Mutating a nanobody against steroid delta-isomerase

The target is steroid delta-isomerase from Nocardioides: MGASRETILETIQKYVDLVATGSSADVVALYADGATLEDPVGSDVLTTREQIASFYGTLDGLEQSGRLLFARVAGNEAAFSFELATKAGDQTFTLAPIDVMTFDDDGRITSMRAFWSGEDMAVS

The starting nanobody, numbered sequentially along its chain, is: QVQLVETGGGLVQPGGSLRLSCTASGFTENTLFATWYRQAPGKQRELVAVIIPAYNGKNYTDSVRGRFTISRDNTKNMVYLQMNSLKPEDTAVYYCNVDDTPSWGQGTQVTVSS

This is the structural model for those sequences.
């Protein structure tokens, strides 16, 4: 029995909120054991909880805000985009990646691939 | 107490290259982002480049885009600015900063002869 569409959408919204203003530990808790992360697509695929924790830990302390733009759910998979704004110095860096996730029956993330590159980053 | 030391400046002819280095000490963990600024005499300090390691995100002011490259060595807490195709208007004192620390180094002078 797969996770419901409602559970998947709730996980996506939690992910966006936690990435932006939550703790890296709370983000990592959304992932299933054995999950993989490729962010951005084309970079090394992270395959251990320790690697995934280290990845999200680089965000701890950044002054950020996030907003979900759209999401599409199909079975146990989803694609969504969100806007993440990061303050660095007197500038704001804004990125709106497209993320593709798969989920287990409990709604935990089993894989995540984020589509973006430096050309997608806006500066204001 | 974060301390910043910039090195690698010098006198160079137009079209030449320099590589600036920034050592940040007093940190116990990796930096969240790093920036290079420059200040020419009589002008305000202006942003040159920024790197956000979490994204491997990099951006540059328009006047240096395609000529300068910011990079970072996480194992050494070092930030670099590779400056190619230097122009007289790049003449300035260059400063690095990490994580918006209020501390500044003395900077490193870059002079591109006309």
């Amino acid at each position: 029995m797969g996770a419901s569409r409602e559970t998947i959408l709730e996980t996506i919204q939690k992910y966006v909120d936690l990435v932006a203003t939550g703790s890296s530990a709370d983000v990592v808790a959304l992932y299933a054991d054995g999950a993989t992360l490729e962010d951005p697509v084309g970079s090394d695929v992270l395959t251990t909880r320790e690697q995934i924790a280290s990845f999200y830990g680089t965000l701890d302390g950044l002054e950020q805000s996030g907003r979900l733009l759209f999401a599409r759910v199909a079975g146990n998979e989803a694609a969504f985009s969100f806007e993440l704004a990061t303050k660095a110095g007197d500038q704001t860096f804004t990125l709106a990646p497209i993320d593709v996730m798969t989920f287990d029956d409990d709604g935990r993330i089993t894989s995540m691939r984020a589509f973006w590159s430096g050309e997608d980053m806006a500066v204001s | 107490q974060v301390q910043l030391v910039e090195t690698g400046g010098g006198l160079v002819q137009p079209g030449g290259s320099l590589r600036l280095s920034c050592t940040a000490s007093g940190f116990t963990e990796n930096t969240l982002f790093a920036t290079w600024y420059r200040q020419a005499p009589g002008k305000q300090r202006e942003l040159v480049a920024v790197i956000i390691p979490a994204y491997n995100g990099k951006n540059y002011t328009d006047s240096v885009r395609g000529r300068f490259t910011i990079s970072r060595d996480n194992t050494k807490n070092m930030v670099y600015l590779q400056m190619n195709s230097l122009k007289p208007e790049d003449t300035a004192v260059y400063y690095c900063n990490v994580d918006d620390t209020p501390s500044w180094g003395q900077g490193t002078q870059v002079t591109v002869s006309s």

All structures and binding effects described here are computed predictions rather than measurements.

How does a binder mutant with p.Ala54Val, p.Tyr55Met and p.Asn59Asp look for binding? Poor; predicted binding deteriorates sharply. In the starting binder, Tyr55 packs against target Leu59, Trp116 and Met121 and hydrogen-bonds to target Thr86. Methionine lacks both the ring and the hydroxyl, a plausible cost, but the mutant cannot be placed reliably and its three CDR2 mutations cannot be separated.

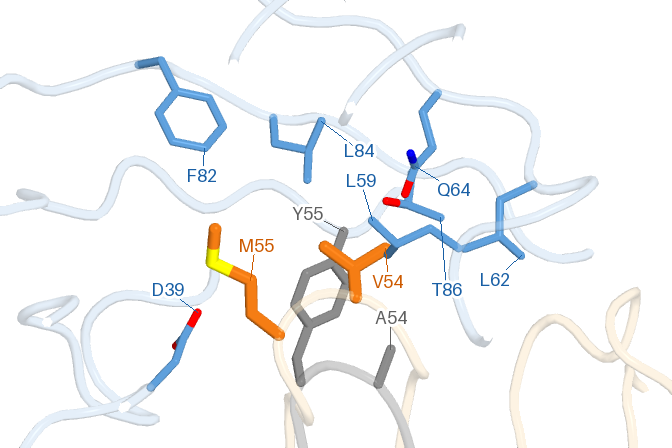
Binder p.Tyr55Met and p.Ala54Val, with old side chains gray, new ones orange, and target residues including Leu59 and Thr86 blue. These views use one predicted model apiece and draw its polar contacts as dashes; the description keeps to bonds found in a majority of the models.

What impact do p.Ile52Lys and p.Gly57Thr have on binding strength? Predicted strength decreases greatly. Binder Ile52 sits against target Leu62, Thr86, Ala88 and Phe93, while binder Gly57 only grazes target Met121. No dependable complex emerges, perhaps because lysine brings charge into a mostly nonpolar patch.

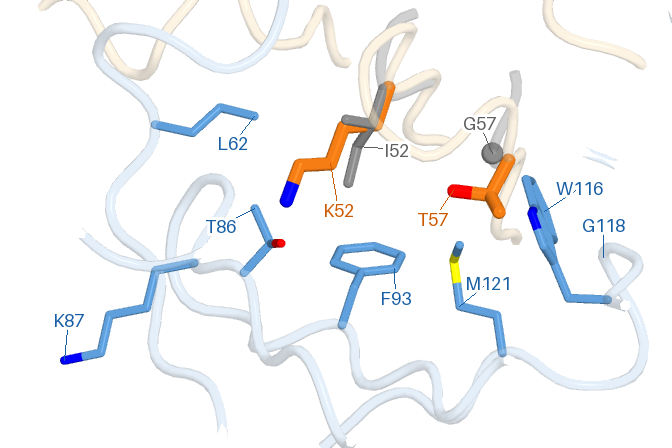
Binder p.Ile52Lys and p.Gly57Thr, overlaid on the earlier pose, with target Leu62, Phe93 and Met121.

Do p.Leu32Met, p.Phe33Leu and p.Gly57Ser strengthen the binder's hold? No, modelled binding gets much weaker. In CDR1, Leu32 covers target Gly61 and Leu62, and Phe33 covers target Ala88 and Gly89. Both replacements remain hydrophobic, so shape may matter, although the new contacts are too uncertain to read.

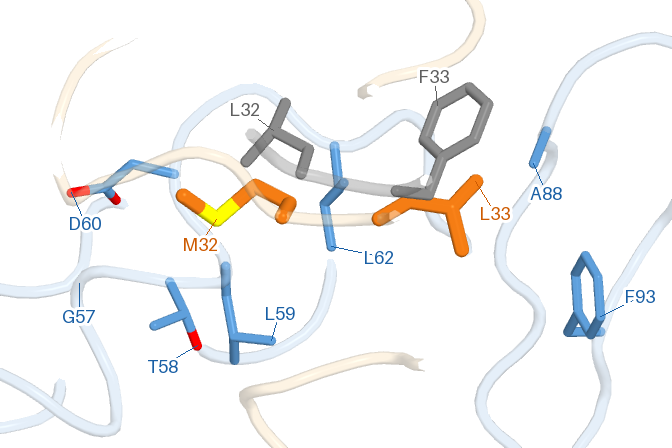
Binder p.Phe33Leu and p.Leu32Met with target Leu62, Ala88 and Phe93.

True or false: compared with the running best, p.Pro53Asn changes binding very little? False; predicted binding improves. Neither residue at this CDR2 position contacts the target steadily, and binder Tyr55 even loses its packing against target Met121, so the contacts offer no clear explanation. Removing proline's backbone constraint may let the loop settle better. This mutant becomes the running best.

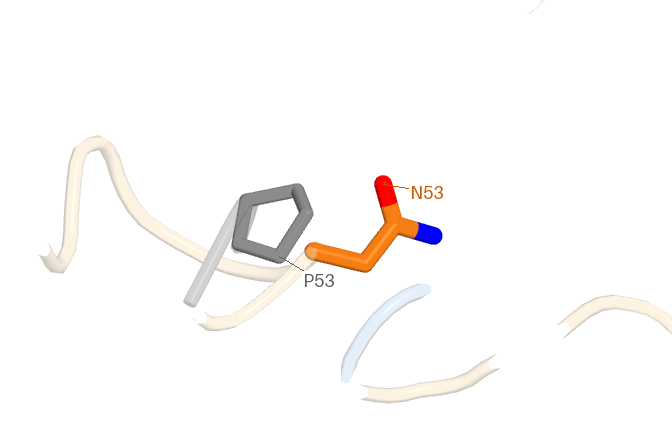
Binder p.Pro53Asn, with no target residue near enough to draw.

Is binding impaired by p.Tyr55Phe, p.Asn56His and p.Asn59Arg? Yes, severely, in the prediction. In the running best, Tyr55 hydrogen-bonds to target Gln64 and Thr86, Asn59 rests on target Phe93 and Val123, and Asn56 has no lasting contact. The mutant's placement is uncertain; the missing hydroxyl or the long, charged arginine could be responsible.

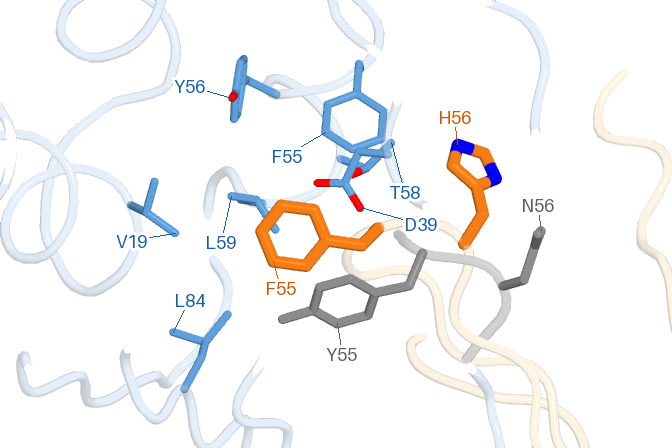
Binder p.Tyr55Phe and p.Asn56His with target Thr58, Leu59 and Leu84.

How do p.Val50Phe, p.Lys58Arg and p.Asp100Gln look for binding? Poor; computed binding falls steeply. Beforehand, binder Val50 packs against target Phe93, binder Lys58 just brushes that ring, and CDR3 Asp100 meets target Gly89. Phenylalanine may be too large for valine's space, but there is no trustworthy complex to confirm it.

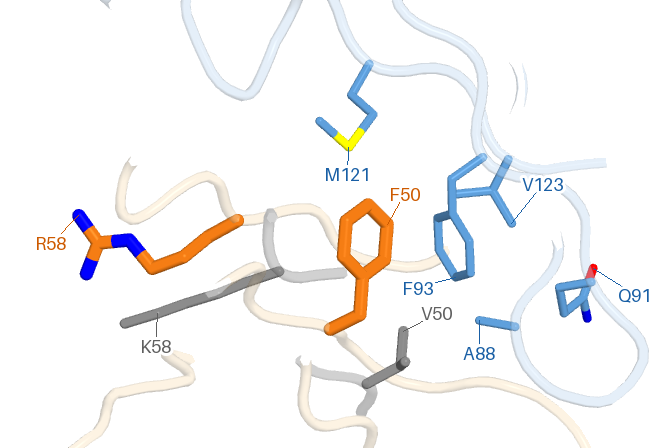
Binder p.Val50Phe and p.Lys58Arg with target Gln91, Phe93 and Val123.

What is the impact of p.Val50Tyr and p.Asp100Asn on binding strength? It is predicted to decrease greatly. The binder residues facing target Phe93 and Gly89 change again, and again no reliable arrangement results. This fits crowding by an aromatic ring at binder position 50, although both such mutants also give up the charge of Asp100.

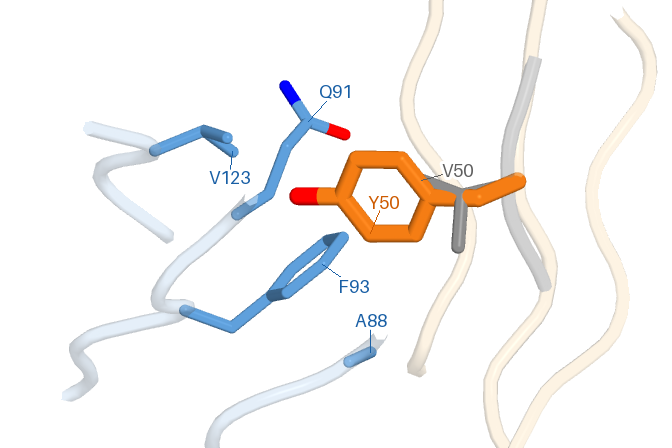
Binder p.Val50Tyr, overlaid on the earlier pose, with target Gln91 and Phe93.

Does p.Phe33Leu alone strengthen the binder's hold? No, predicted binding gets far weaker. Binder Phe33 lies on target Ala88 and Gly89, and with leucine there the nanobody finds no convincing position. This single mutation isolates the effect: a broad, flat ring probably covers these small residues better than a branched chain does.

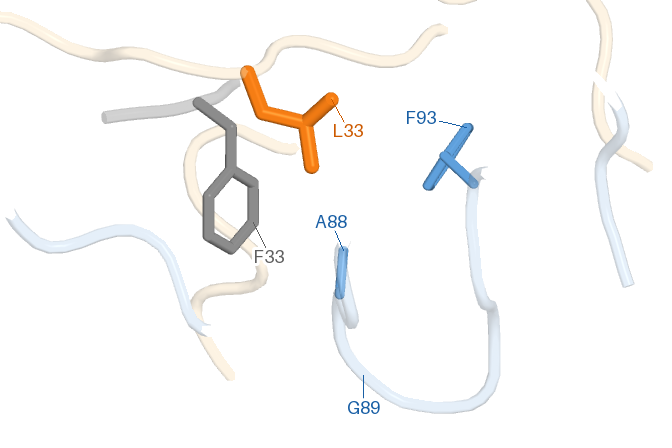
Binder p.Phe33Leu with target Ala88, Gly89 and Phe93.

True or false: p.Ala34Ser with p.Ile52Leu leaves binding close to that of the running best? False; modelled binding improves. Binder Leu52 keeps isoleucine's contacts with target Thr86 and Phe93 but drops those with Leu62 and Ala88. Binder Val50 gains target Gln91, binder Ala54 loses target Thr58, and CDR1 position 34 has no steady contact either way. Subtle repacking may help, though neither mutation can take sole credit. Both are carried forward.

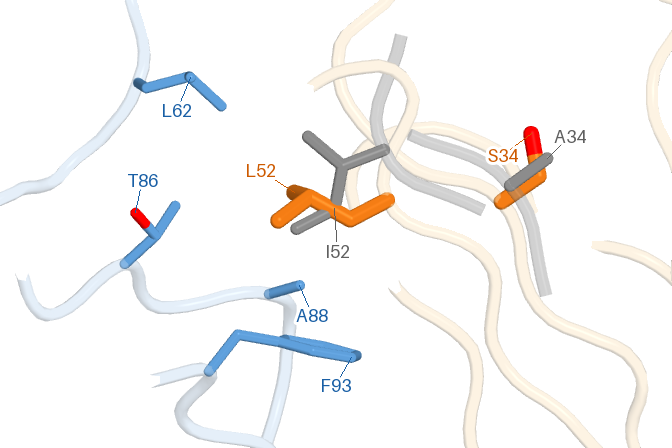
Binder p.Ile52Leu and p.Ala34Ser with target Leu62, Thr86, Ala88 and Phe93.

Is binding impaired by p.Asn30Lys, p.Gly57Ala and p.Asp99Asn? Not at all; it is predicted to be enhanced. Binder Asn30 has no steady partner, whereas the longer lysine hydrogen-bonds to the backbone of target Gly57 and Asp60. Binder Ala57 packs against target Phe93, which glycine only skims, and CDR3 position 99 still makes no consistent contact. Either new interaction could contribute, and all three mutations join the running best.

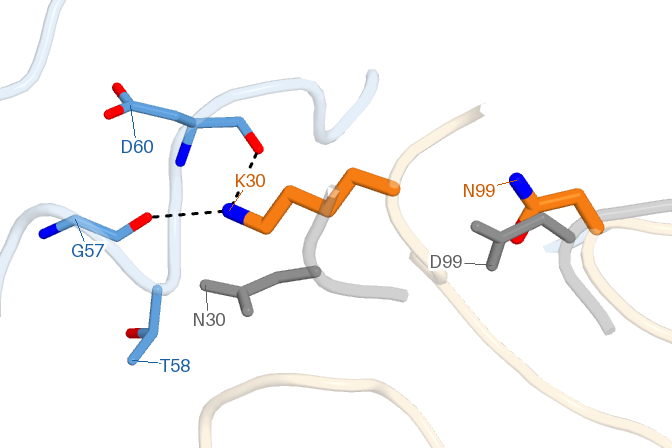
Binder p.Asn30Lys and p.Asp99Asn with target Gly57, Thr58 and Asp60.

How do p.Lys30Ser, p.Leu32Asn and p.Asn59Asp look for binding? Poor; predicted binding deteriorates. Binder Ser30 loses lysine's hydrogen bonds, Asp59 keeps its packing but loses the bond to target Gln91, and binder Tyr55 leaves target Leu84. Binder Asn32 retains leucine's contacts and adds a bond to the backbone of target Gly61, apparently too little to compensate.

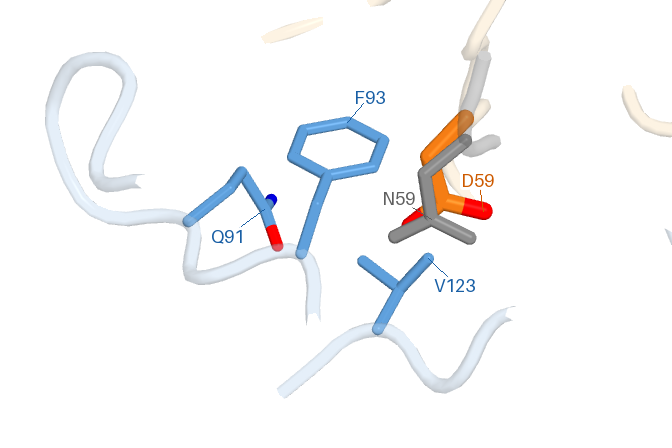
Binder p.Asn59Asp with target Gln91, Phe93 and Val123.

What do p.Leu52Arg, p.Asn53Trp and p.Asp100Ser do to binding strength? Computed strength decreases sharply. The nanobody docks differently: Arg52 gives up leucine's packing on target Thr86 and Phe93 and merely grazes target Leu59. Binder Trp53 finds no stable partner, while Ser100 bonds to the backbone of target Ala88. Charge at binder position 52 is again a suspect.

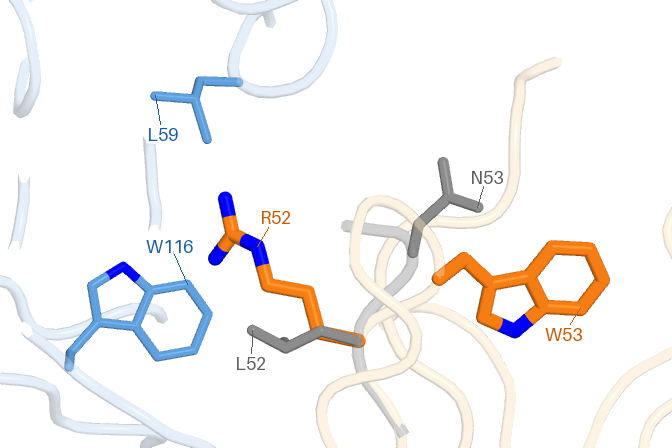
Binder p.Leu52Arg and p.Asn53Trp with target Leu59 and Trp116, the earlier binder overlaid on the mutant's pose.

Do p.Leu32Ile, p.Phe33Leu and p.Ala54Leu tighten the binder's grip? No, binding is expected to be much weaker. The original residues touch target Gly61 and Leu62, Ala88 and Gly89, and Thr58, respectively; their replacements cannot be located with confidence. Since p.Phe33Leu is damaging alone in an earlier background, little can be concluded about the other two.

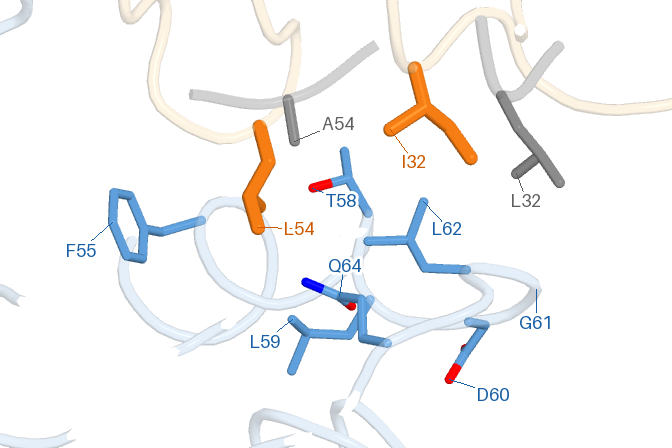
Binder p.Ala54Leu and p.Leu32Ile with target Thr58, Gly61 and Leu62.

True or false: p.Ala57Val and p.Thr101Val change binding very little? False; predicted binding deteriorates greatly. Binder Val57 keeps target Phe93 and adds Trp116 and Met121, while CDR3 position 101 has no regular contact before or after. However, binder Val50 and Asn59 lose their interactions with target Gln91, and binder Tyr55 loses target Met121. The extra bulk may displace neighbours, so a residue's new contacts need not help the whole interface.

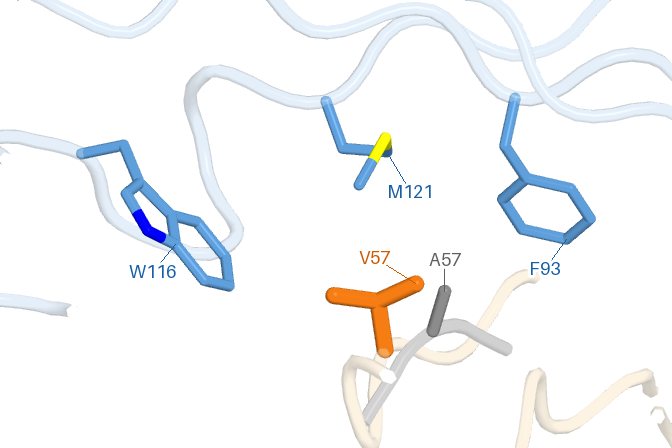
Binder p.Ala57Val with target Phe93, Trp116 and Met121.

Is binding impaired by p.Ala57Pro and p.Asn59Gln? Yes, modelled binding is heavily impaired. Both positions come off target Phe93: proline meets target Met121, and glutamine keeps target Val123 but not the bond to Gln91. Binder Tyr55 trades target Gln64, Leu84 and Met121 for target Phe55. Proline's rigidity or glutamine's length may distort CDR2.

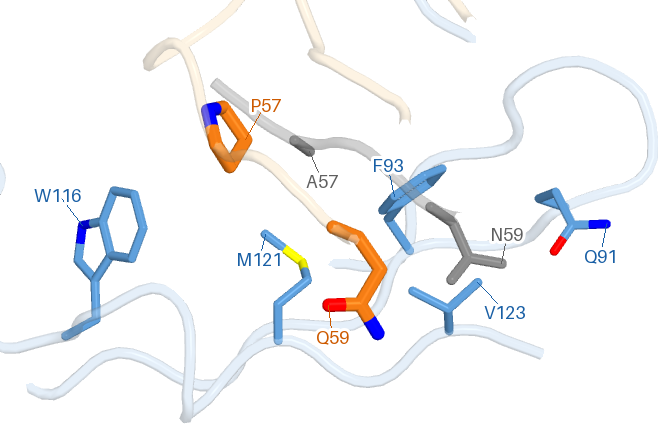
Binder p.Asn59Gln and p.Ala57Pro with target Gln91, Phe93, Met121 and Val123.

How do p.Leu32Trp, p.Leu52Ile and p.Asp100Lys look for binding? Poor; predicted binding drops a long way. In the running best, Leu32 fits against target Gly61 and Leu62, Leu52 against target Thr86 and Phe93, and Asp100 lightly touches target Gly89 and Asp90. The mutant has no well-defined complex. Earlier designs accommodate Ile52, so tryptophan's bulk or the charge reversal seems the likelier main cause.

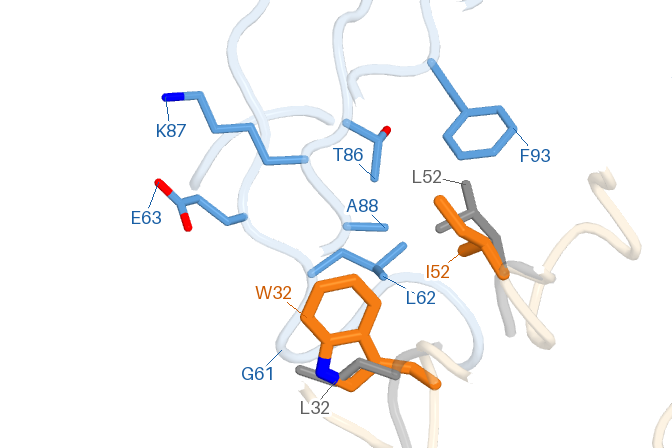
Binder p.Leu32Trp and p.Leu52Ile, overlaid on the earlier pose, with target Gly61, Leu62, Thr86 and Phe93.

What impact do p.Tyr55Gly and p.Asp100Tyr have on binding strength? A large decrease is predicted. Binder Tyr55 nestles among target Leu59, Leu84 and Met121 and bonds to Gln64, and glycine has no side chain to do either. That loss probably matters, though the CDR3 mutation may contribute and the mutant's position is unresolved.

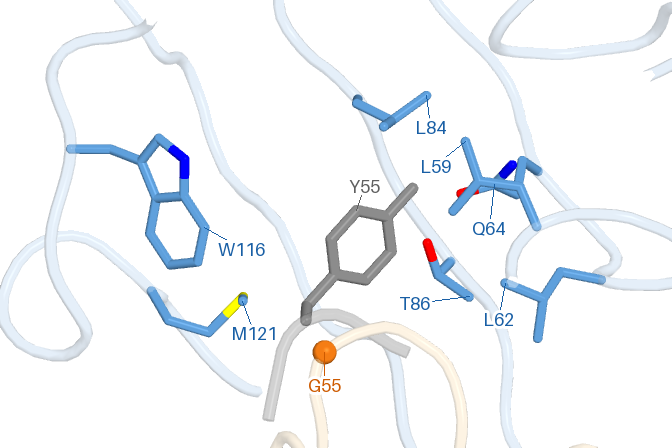
Binder p.Tyr55Gly, overlaid on the earlier pose, with target Leu59, Gln64, Leu84 and Met121.

Does p.Tyr55Glu strengthen the binder's hold? No, computed binding gets far weaker. Glutamate keeps none of tyrosine's steady contacts, and the nanobody shifts: Lys30 loses its bond to target Asp60, and binder Asn59 leaves target Phe93. A carboxylate appears ill suited to this largely hydrophobic site.

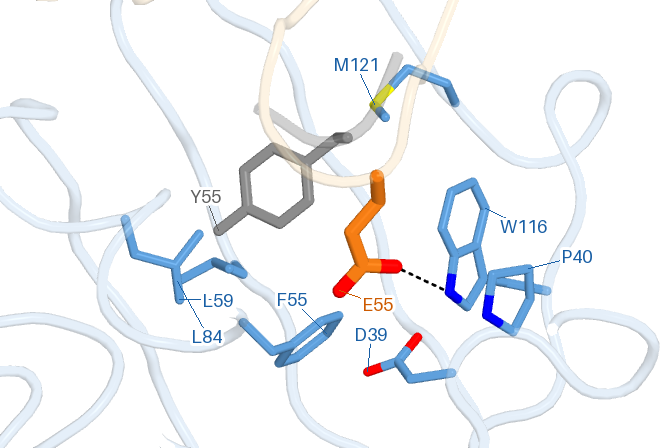
Binder p.Tyr55Glu with target Leu59, Leu84, Trp116 and Met121.

The best design overall carries p.Asn30Lys, p.Ala34Ser, p.Ile52Leu, p.Pro53Asn, p.Gly57Ala and p.Asp99Asn. It has a confidently modelled interface and is predicted to bind far better than the start. Its sequence is: QVQLVETGGGLVQPGGSLRLSCTASGFTEKTLFSTWYRQAPGKQRELVAVILNAYNAKNYTDSVRGRFTISRDNTKNMVYLQMNSLKPEDTAVYYCNVNDTPSWGQGTQVTVSS

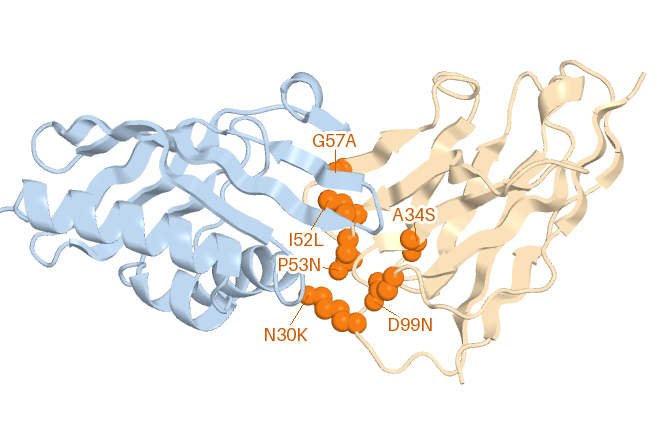
The whole final complex, with the target pale blue, the binder pale orange and side chains that differ from the start as orange spheres.

For this target, the predictions favor two aromatic binder residues, each supported by a single mutation: Tyr55, which meets target Leu59, Leu84 and Met121 and bonds to Gln64, and Phe33, which covers target Ala88 and Gly89. Around target Phe93 they favor modest, uncharged side chains, namely binder Val50, Leu52, Ala57 and Asn59, although that evidence comes from combined mutations. Binder Lys30 and Leu32 engage the target between Gly57 and Leu62, framework Leu47 rests on target Gln91, and asparagine is preferred to proline at binder position 53.

The predictions disfavor replacing either aromatic residue. More tentatively, they argue against rings at binder position 50, positive charge at 52, side chains larger than alanine at 57, and replacement of Leu32, Asn59 or Asp100.